A phenylalanine on a strand, with a second phenylalanine in a nearby loop, is the landmark of this site on a PEP-CTERM protein-sorting domain-containing protein from Bradyrhizobium. The binder is a nanobody of 112 residues, numbered sequentially along the chain and not by an antibody scheme. All structures and changes in binding described here are computed, and none has been confirmed by measurement.

Target sequence: MWFKSIVVAAGLAVVAMGSTEASASQFLANGSFETGDFTGWNLTGDQGLVFVVDGSAVPYVGGGVTQGAQQGSFYVYEGPVGSEAILSQTFADTIGATLTISGWVTGDGSQPSDVRFLFNGIELGAVNPVPDQQWTQYVFTAIATGNDTFSVAFQNDNSFNGLDNFSVSNISAVPESGTWALMLLGFAGLGALRYYRNRTSVV

Starting nanobody: EVQLVESGGGLVQAGGSLRLSCVASGIIVELNILAWYRQPPGNERDWVATIFLDQRNYADSVKGRFTVSRDNAKNTLYLQMNSLEPEDTATYYCWDHFNDIWGQGTLVTVSS

Modelled complex:
Amino acid sequence: MWFKSIVVAAGLAVVAMGSTEASASQFLANGSFETGDFTGWNLTGDQGLVFVVDGSAVPYVGGGVTQGAQQGSFYVYEGPVGSEAILSQTFADTIGATLTISGWVTGDGSQPSDVRFLFNGIELGAVNPVPDQQWTQYVFTAIATGNDTFSVAFQNDNSFNGLDNFSVSNISAVPESGTWALMLLGFAGLGALRYYRNRTSVV
Amino acid sequence: EVQLVESGGGLVQAGGSLRLSCVASGIIVELNILAWYRQPPGNERDWVATIFLDQRNYADSVKGRFTVSRDNAKNTLYLQMNSLEPEDTATYYCWDHFNDIWGQGTLVTVSS
């Protein structure tokens, strides 16, 4: 809720200002699949129905909205049947650092389906079943152990899921939300100015 | 009305090459997810390769030796098999994901 956690949003604006330098703290290669393939990733398991597609050629209808890729031009269009496929990367990092792990998922509500986020084989969280939704960001944290593996495991027996824009960084991320950002800026601006100048309690 | 008809199987010596064809009717191969599977004698059906738009996926056992392709004008899927090994002996099937339709298969025998 309703903490001064909106200060975190202001901090992320500062982080966004250094976004080109944030690439030095990004541990995943090809996290948005803009190479048009799985370069940088290890793909294992039931991989026959796992694709990197051009979102303009293969749009995805999720949450009733026709969508391209979440970021850039390409996204993962996947639907392993009966067992999961797994995309993974292993990377060096600084022991003890807090890592922010995120990825975007879209789905049409088909079941059985799941997308699981893993760190060193340990499930951080799961989208199970994958709902009928527009591109939705999932965010997790983990503690770096020096040489770590991020994995995403997934399946959809009766349709496909969309996946895009995976990130593992040591920079805190706030889910991008135009509504959330506008609401926080509006309340923060009006409330803070009135509160400080007038010394009256804000109701 | 959807049909897939494989052809091109036969007997080939180890190290040889063979090209399989799968002629489709009732679908447009360019717009579909199509795959090759194989069933070795006495074993279950194994995935070999998939093609969708510009994406081509291969099983690890055939990567670098087999190539999946299509000819949109002929509505035909192909599997080029190079450097064949006795372990590649199987009945090869093409599969249409969207309709869940299989061809009748074509037998490939690789002799040592």

At the start, the nanobody's Ile33, Thr50, Phe52 and Gln55 gather around target Phe51, with Phe52 also reaching target Val53, Val58 and Tyr77. Its Ile33 and His97 meet target Phe160, and framework Trp47 lies against target Gln47 and Gly48. Binder Thr50, Gln55 and Asn57 hydrogen-bond to the target's backbone. Every change below is made in the nanobody, on the running best.

The first design, I28P/N32Y/H97Y, is predicted to bind more strongly than the start. In CDR3, Tyr97 keeps the histidine's contact with target Phe160 and adds Leu49, while binder Gln55 gains a backbone hydrogen bond to target Gly36 and a contact with Val52. The CDR1 positions 28 and 32 have no steady contact before or after. The larger ring spanning hydrophobic side chains is a plausible cause, though the changes are not separated. This becomes the running best.

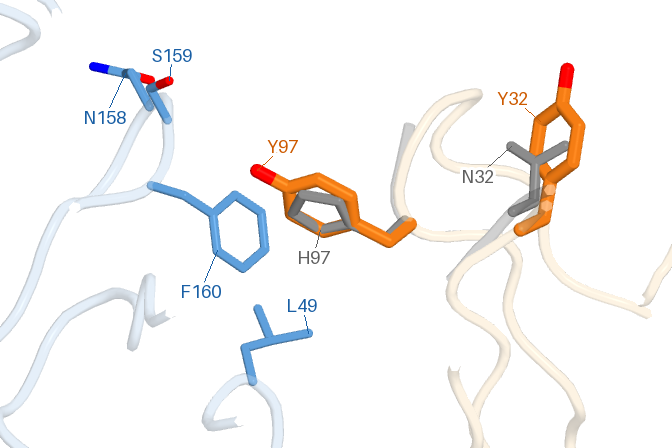
H97Y and N32Y with target Leu49, Ser159 and Phe160, showing old side chains in gray, new ones in orange and target residues in blue. In every panel, a dashed line is a polar contact in that particular model; a bond that most other predictions lack is treated as absent in the text.

Should F52L/Y97F be made, predicted recognition of the target deteriorates sharply. Phe97 retains the tyrosine's contacts, but in CDR2, Leu52 holds only target Phe51 and Tyr77, letting go of Val53 and Val58. Binder Gln55 also loses its recent gains. Leucine seems too small to cover this patch, although the missing hydroxyl at 97 may contribute.

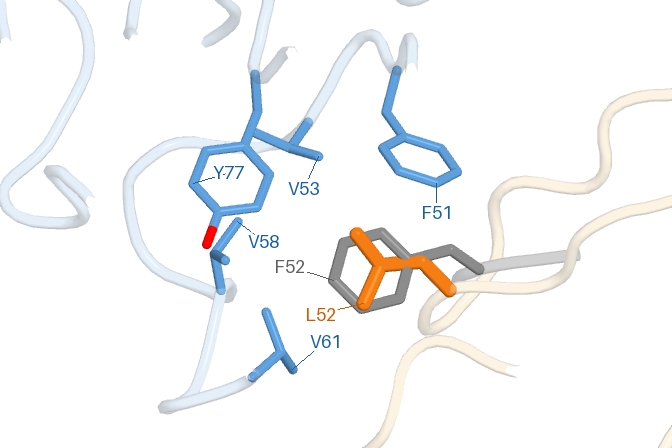
F52L with target Phe51, Val53, Val58 and Tyr77.

The T50I/N99D substitution enhances predicted affinity. In CDR2, Thr50 touched target Gly48 and Phe51 and hydrogen-bonded to the Gly48 backbone; Ile50 gives up that bond and lies against Gly48 and Leu49. Position 99 in CDR3 makes no steady contact either way. Binder Asn57 settles against Gly48, while Phe52 loses target Val53 and Gln55 loses its bond to Gly36. Nonpolar contact with Leu49 may outweigh these losses. Both changes are carried forward, and in this model Tyr97 also hydrogen-bonds to the backbone of target Ser159.

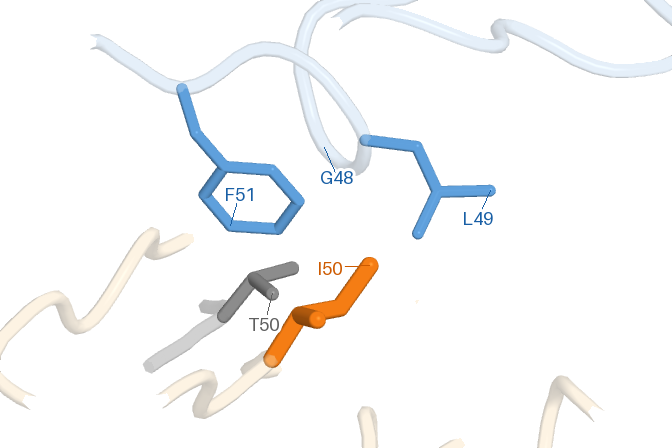
T50I with target Gly48, Leu49 and Phe51.

F52W/N57I comes out as strongly affinity-reducing in the prediction. No reliable bound arrangement emerges, so only the old contacts can guide us. Asn57 in CDR2 was bonding to the backbone of target Gly48 and Val50, which an isoleucine side chain cannot do, and tryptophan may be too bulky among target Phe51, Val58 and Tyr77.

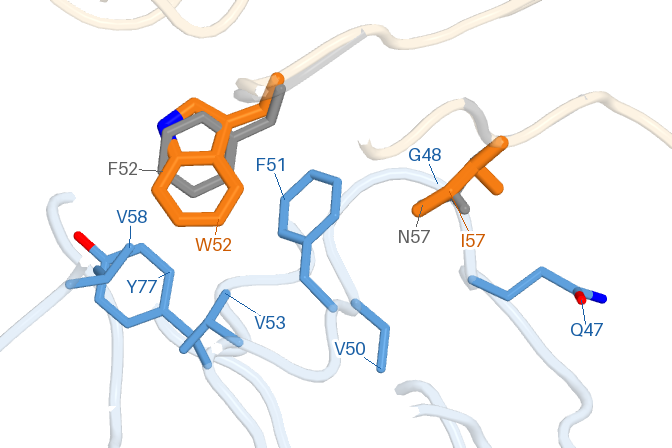
F52W/N57I laid onto the earlier design's pose, with target Gly48, Val50, Phe51 and Tyr77.

Against the running best, F52I/Y97E is predicted to be far weaker. Again the nanobody cannot be placed with confidence. Isoleucine lacks the flat face that Phe52 offered the target's aromatic rings, and glutamate would bring a negative charge to where Tyr97 met target Leu49 and Phe160. Either could be responsible.

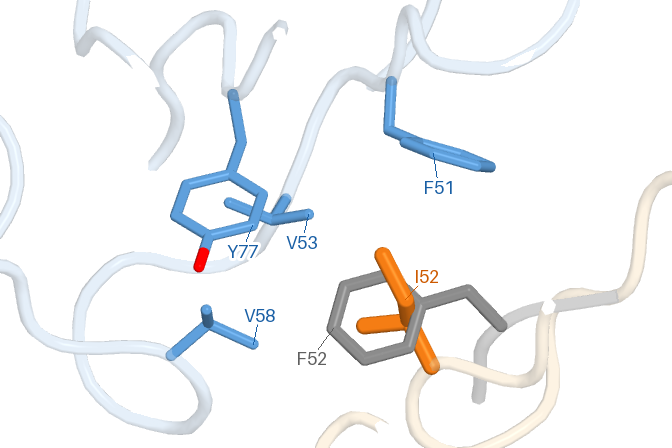
F52I with target Phe51, Val53, Val58 and Tyr77.

With F52H/L53E, recognition is expected to deteriorate greatly. His52 keeps target Phe51 but loses Val58 and Tyr77, suggesting that a smaller, polar ring is a poor match for this hydrophobic surface. Next door in CDR2, Glu53 only grazes target Val58, as the leucine did.

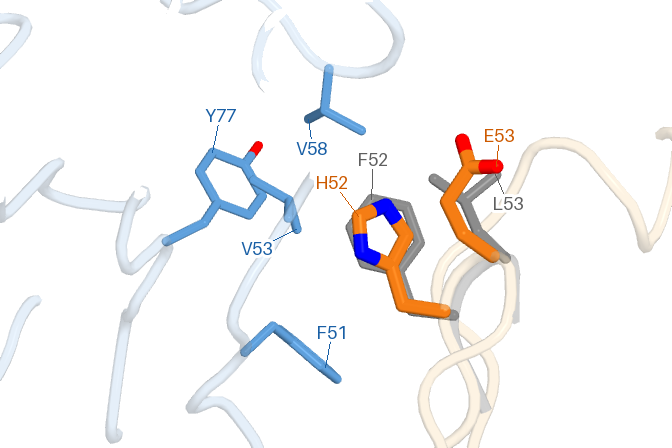
F52H/L53E with target Phe51, Val53, Val58 and Tyr77.

The I33L/Q55E substitution reduces computed affinity. Leu33 in CDR1 keeps target Phe51 and Phe160 and even adds Leu49. Glu55 in CDR2 stays against Phe51 but loses the glutamine's hydrogen bond to the backbone of target Val52. A carboxylate cannot donate a hydrogen bond as an amide can, which may explain the loss.

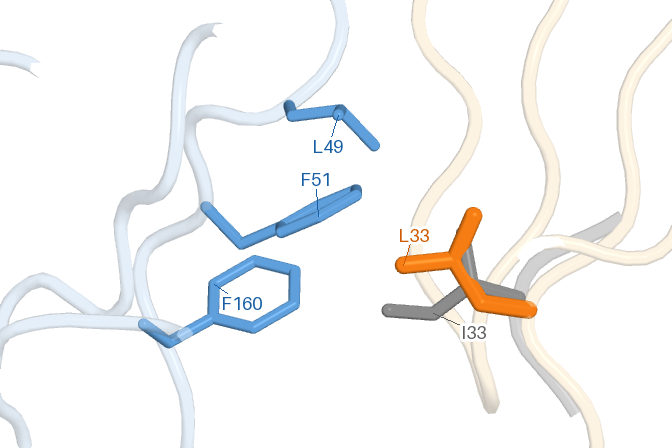
I33L with target Leu49, Phe51 and Phe160.

The prediction marks I50V/L53G as strongly affinity-reducing. The shorter side chain at 50 keeps target Gly48 but trades Leu49 for Phe51, and Gly53 loses the faint contact with target Val58. These small shifts hardly explain so large a drop; glycine may loosen the loop that presents binder Phe52.

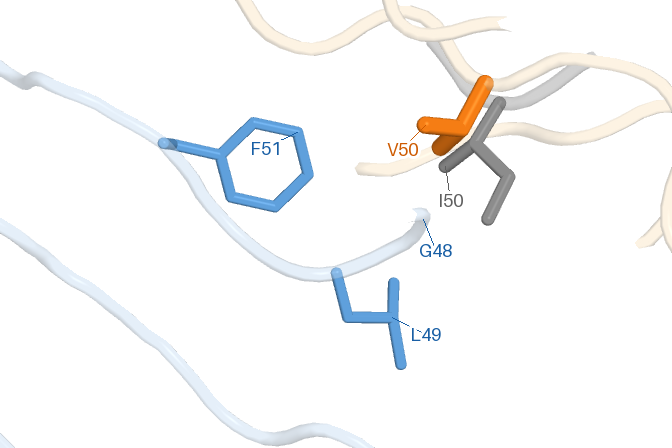
I50V with target Gly48, Leu49 and Phe51.

I50F/L53R/N57M is far weaker than the running best in the prediction. There is no trustworthy model of the complex. Methionine cannot reproduce Asn57's bonds to the target backbone, phenylalanine may crowd target Gly48 and Leu49, and arginine adds charge near Val58, but their shares cannot be separated.

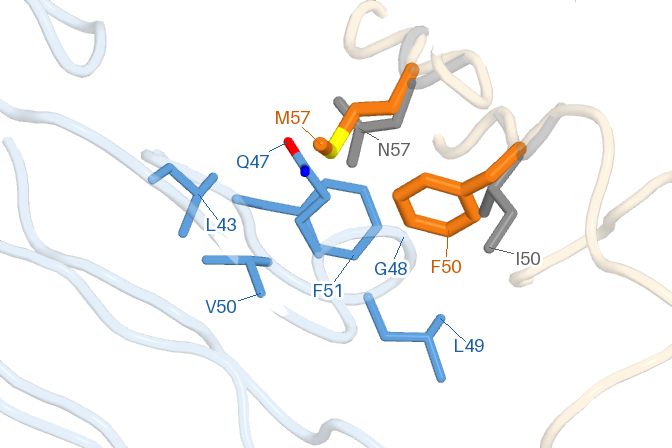
N57M and I50F laid onto the earlier design's pose, with target Gly48, Leu49, Val50 and Phe51.

Make F52K/L53K, and predicted recognition falls steeply. This design also has no dependable placement. Adjacent lysines replace hydrophobic side chains, and the one at 52 would face target Phe51, Val58 and Tyr77, probably with little to compensate for burying its charge.

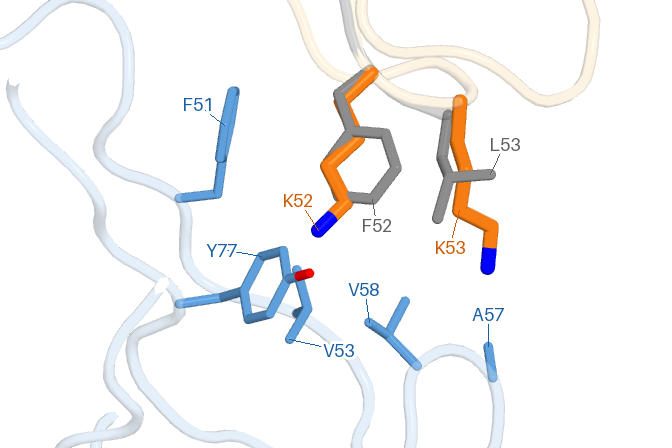
F52K/L53K laid onto the earlier design's pose, with target Phe51, Val53, Val58 and Tyr77.

The I50T/L53G/Y97A substitution greatly reduces modelled affinity. Thr50 recovers its bond to the target Gly48 backbone and its contact with Phe51, but leaves Leu49. Ala97 only brushes Leu49, giving up Phe160 and the Ser159 bond, and Gly53 has no steady partner. The nanobody shifts, and its Asn57 loses hold of Gly48. The restored threonine bond evidently cannot make up for the rest.

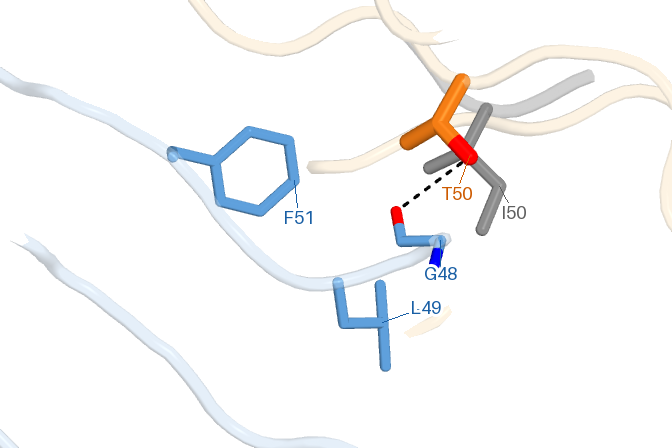
I50T with target Gly48, Leu49 and Phe51.

F52L/W95Y is computed to be affinity-reducing. As before, Leu52 keeps target Phe51 and Tyr77 but misses Val58. In CDR3, Tyr95 loses the tryptophan's light touch on target Leu49, and binder Tyr97 comes away from Phe160. New contacts from binder Ile50 to Phe51 and from Gln55 to target Val52 apparently do not compensate.

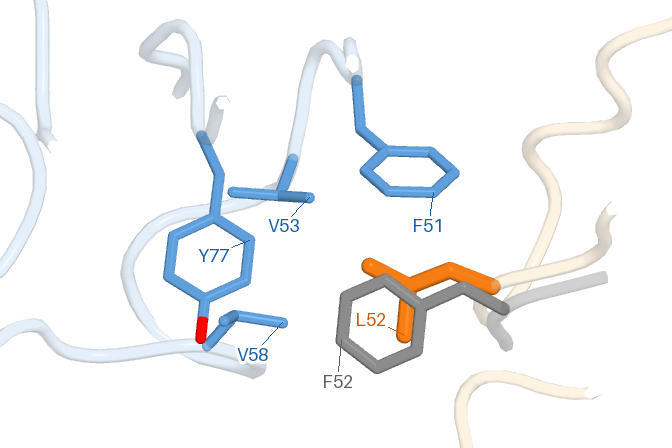
F52L with target Phe51, Val53, Val58 and Tyr77.

Beside the running best, I50L/Y97W is predicted to be weaker. Leu50 keeps target Leu49 but exchanges Gly48 for Phe51. Trp97 covers target Leu49, Ser159 and Phe160, yet lacks the tyrosine's hydrogen bond to the Ser159 backbone. Extra ring surface may be worth less than that bond, or leucine's branching may fit less well at 50.

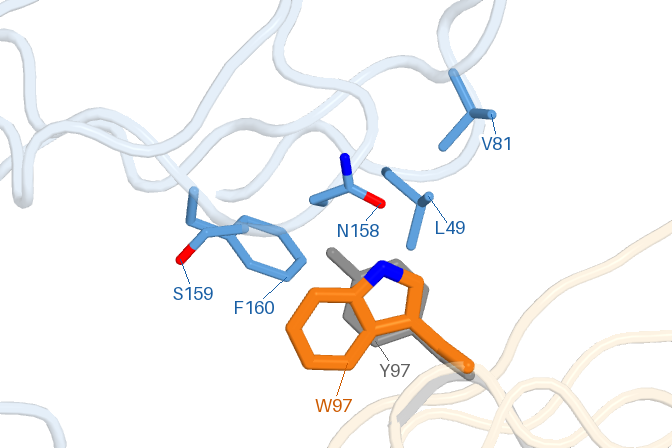
Y97W with target Leu49, Ser159 and Phe160.

Should N57Q/Y97D be made, recognition is expected to suffer badly. No convincing complex results. Glutamine keeps the amide, but its extra methylene may misplace it relative to the backbone of target Gly48 and Val50. Aspartate is short and charged, an unlikely substitute for a ring against target Leu49 and Phe160.

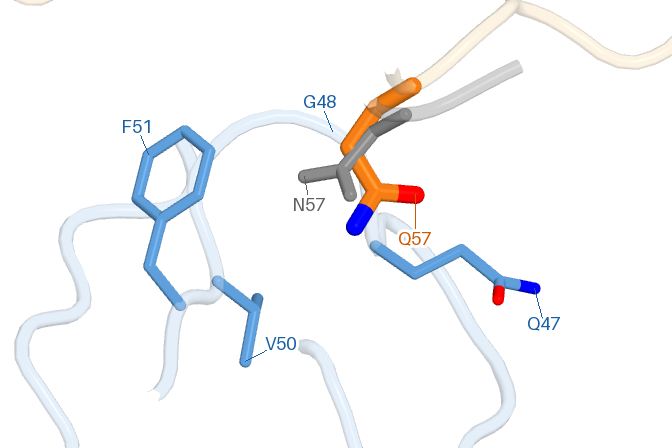
N57Q with target Gln47, Gly48, Val50 and Phe51.

The I33V/Y97R substitution enhances predicted affinity. Arg97 lies along target Leu49, Ser159 and Phe160, keeps the Ser159 backbone bond and adds bonds to the backbone of Gly79 and Asn156. Its aliphatic stem probably stands in for the ring while the guanidinium donates to carbonyl oxygens, which would also explain why acids fared poorly here. Val33 keeps the isoleucine's contacts with target Phe51 and Phe160. Elsewhere, binder Ile50 gains Phe51, Phe52 regains target Val53, and Phe98 reaches Phe160. This is the new running best.

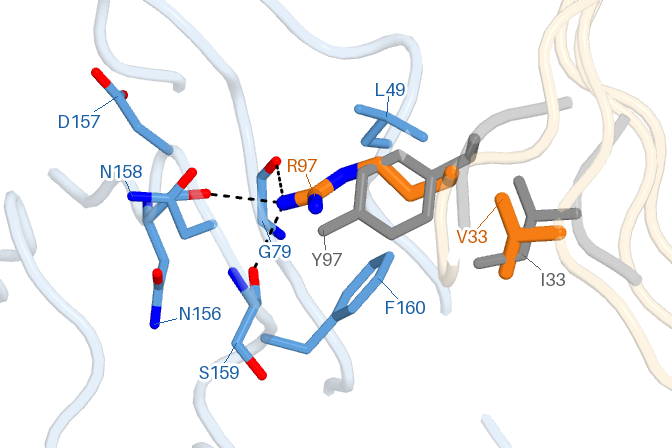
Y97R and I33V with target Leu49, Gly79, Asn156, Ser159 and Phe160.

R97Y/F98W is affinity-reducing by prediction. Tyrosine still meets target Leu49 and Phe160 and bonds to Ser159, but the bonds to Gly79 and Asn156 disappear. Trp98 in CDR3 touches Phe160 just as the phenylalanine did, and binder Val33 loses target Phe51. This supports a role for the arginine's hydrogen bonds, though the tryptophan may carry its own cost.

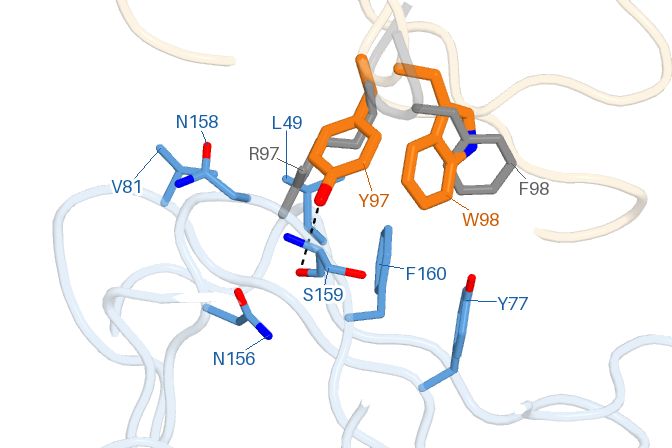
R97Y/F98W with target Leu49, Asn156, Ser159 and Phe160.

Compared with the running best, L53F/W95I is predicted to be much weaker. Phe53 makes fuller contact with target Val58 than leucine did, and binder Phe98 gains Tyr77. However, Ile95 loses the contact with target Leu49 that Trp95 now makes, and Arg97 loses its Ser159 bond. The tryptophan may help hold CDR3 in position.

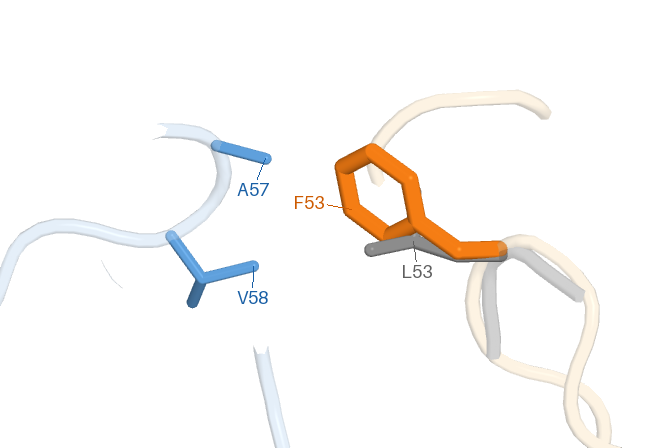
L53F with target Ala57 and Val58.

With V33L/F52N/N57R, predicted recognition deteriorates severely. The binding geometry is left unresolved. Asparagine at 52 removes the ring that covered target Phe51, Val53, Val58 and Tyr77, and arginine at 57 is probably too long for the asparagine's backbone bonds. The effect of Leu33, at the position facing target Phe51 and Phe160, cannot be separated from these.

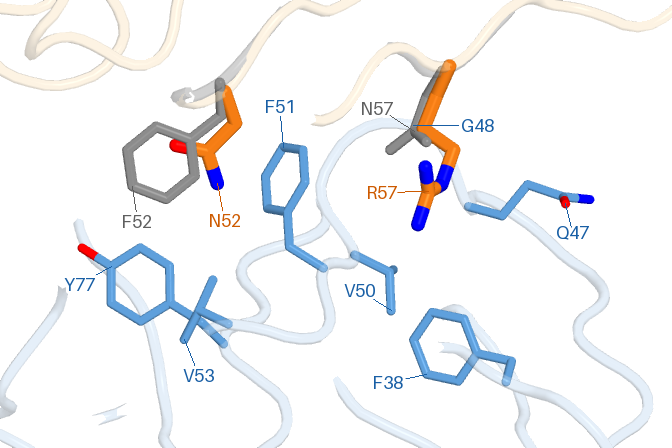
N57R and F52N laid onto the earlier design's pose, with target Gly48, Val50, Phe51 and Tyr77.

The overall best is the design that introduced I33V/Y97R. It differs from the start by I28P/N32Y/I33V/T50I/H97R/N99D, is predicted to bind far more strongly, and has a confidently modelled interface.

Final nanobody: EVQLVESGGGLVQAGGSLRLSCVASGIPVELYVLAWYRQPPGNERDWVAIIFLDQRNYADSVKGRFTVSRDNAKNTLYLQMNSLEPEDTATYYCWDRFDDIWGQGTLVTVSS

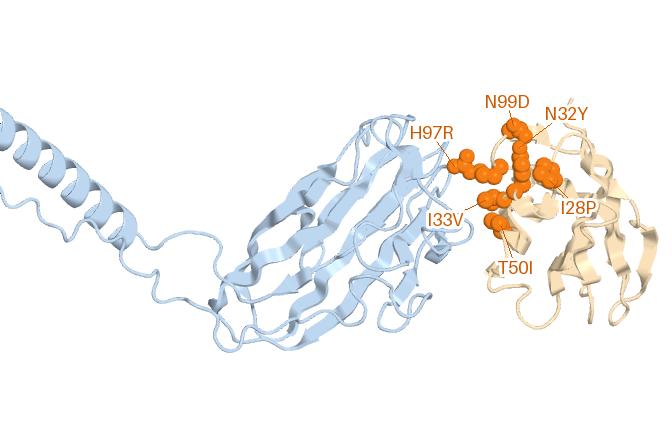
The final complex, with the target in pale blue, the nanobody in pale orange and the side chains that differ from the start as orange spheres.

The predictions favor a binder that covers target Leu49, Phe51 and Phe160 with well-fitted nonpolar groups and hydrogen-bonds to the backbone around them. Since changes always came in combination, each preference is an inference. Binder position 52 favors phenylalanine, spanning target Phe51, Val53, Val58 and Tyr77; every design with a smaller, larger or polar replacement lost ground. Position 97 favors arginine, with its stem against target Leu49 and Phe160 and its tip reaching the backbone of Gly79, Asn156 and Ser159; tyrosine is the next choice. Position 57 favors the short amide of asparagine for the backbone of target Gly48 and Val50, and position 55 a neutral glutamine for that of Val52.

Around these, the models prefer isoleucine at binder position 50 and valine or isoleucine at 33, with Trp47, Trp95 and Phe98 retained. Leu53 is also best kept, despite its slight contact, while Pro28, Tyr32 and Asp99 have no demonstrated role. The changes the predictions disfavor most are loss of the phenyl ring at 52, any of the replacements tried at 53 or 57, and an acidic or very small side chain at 97.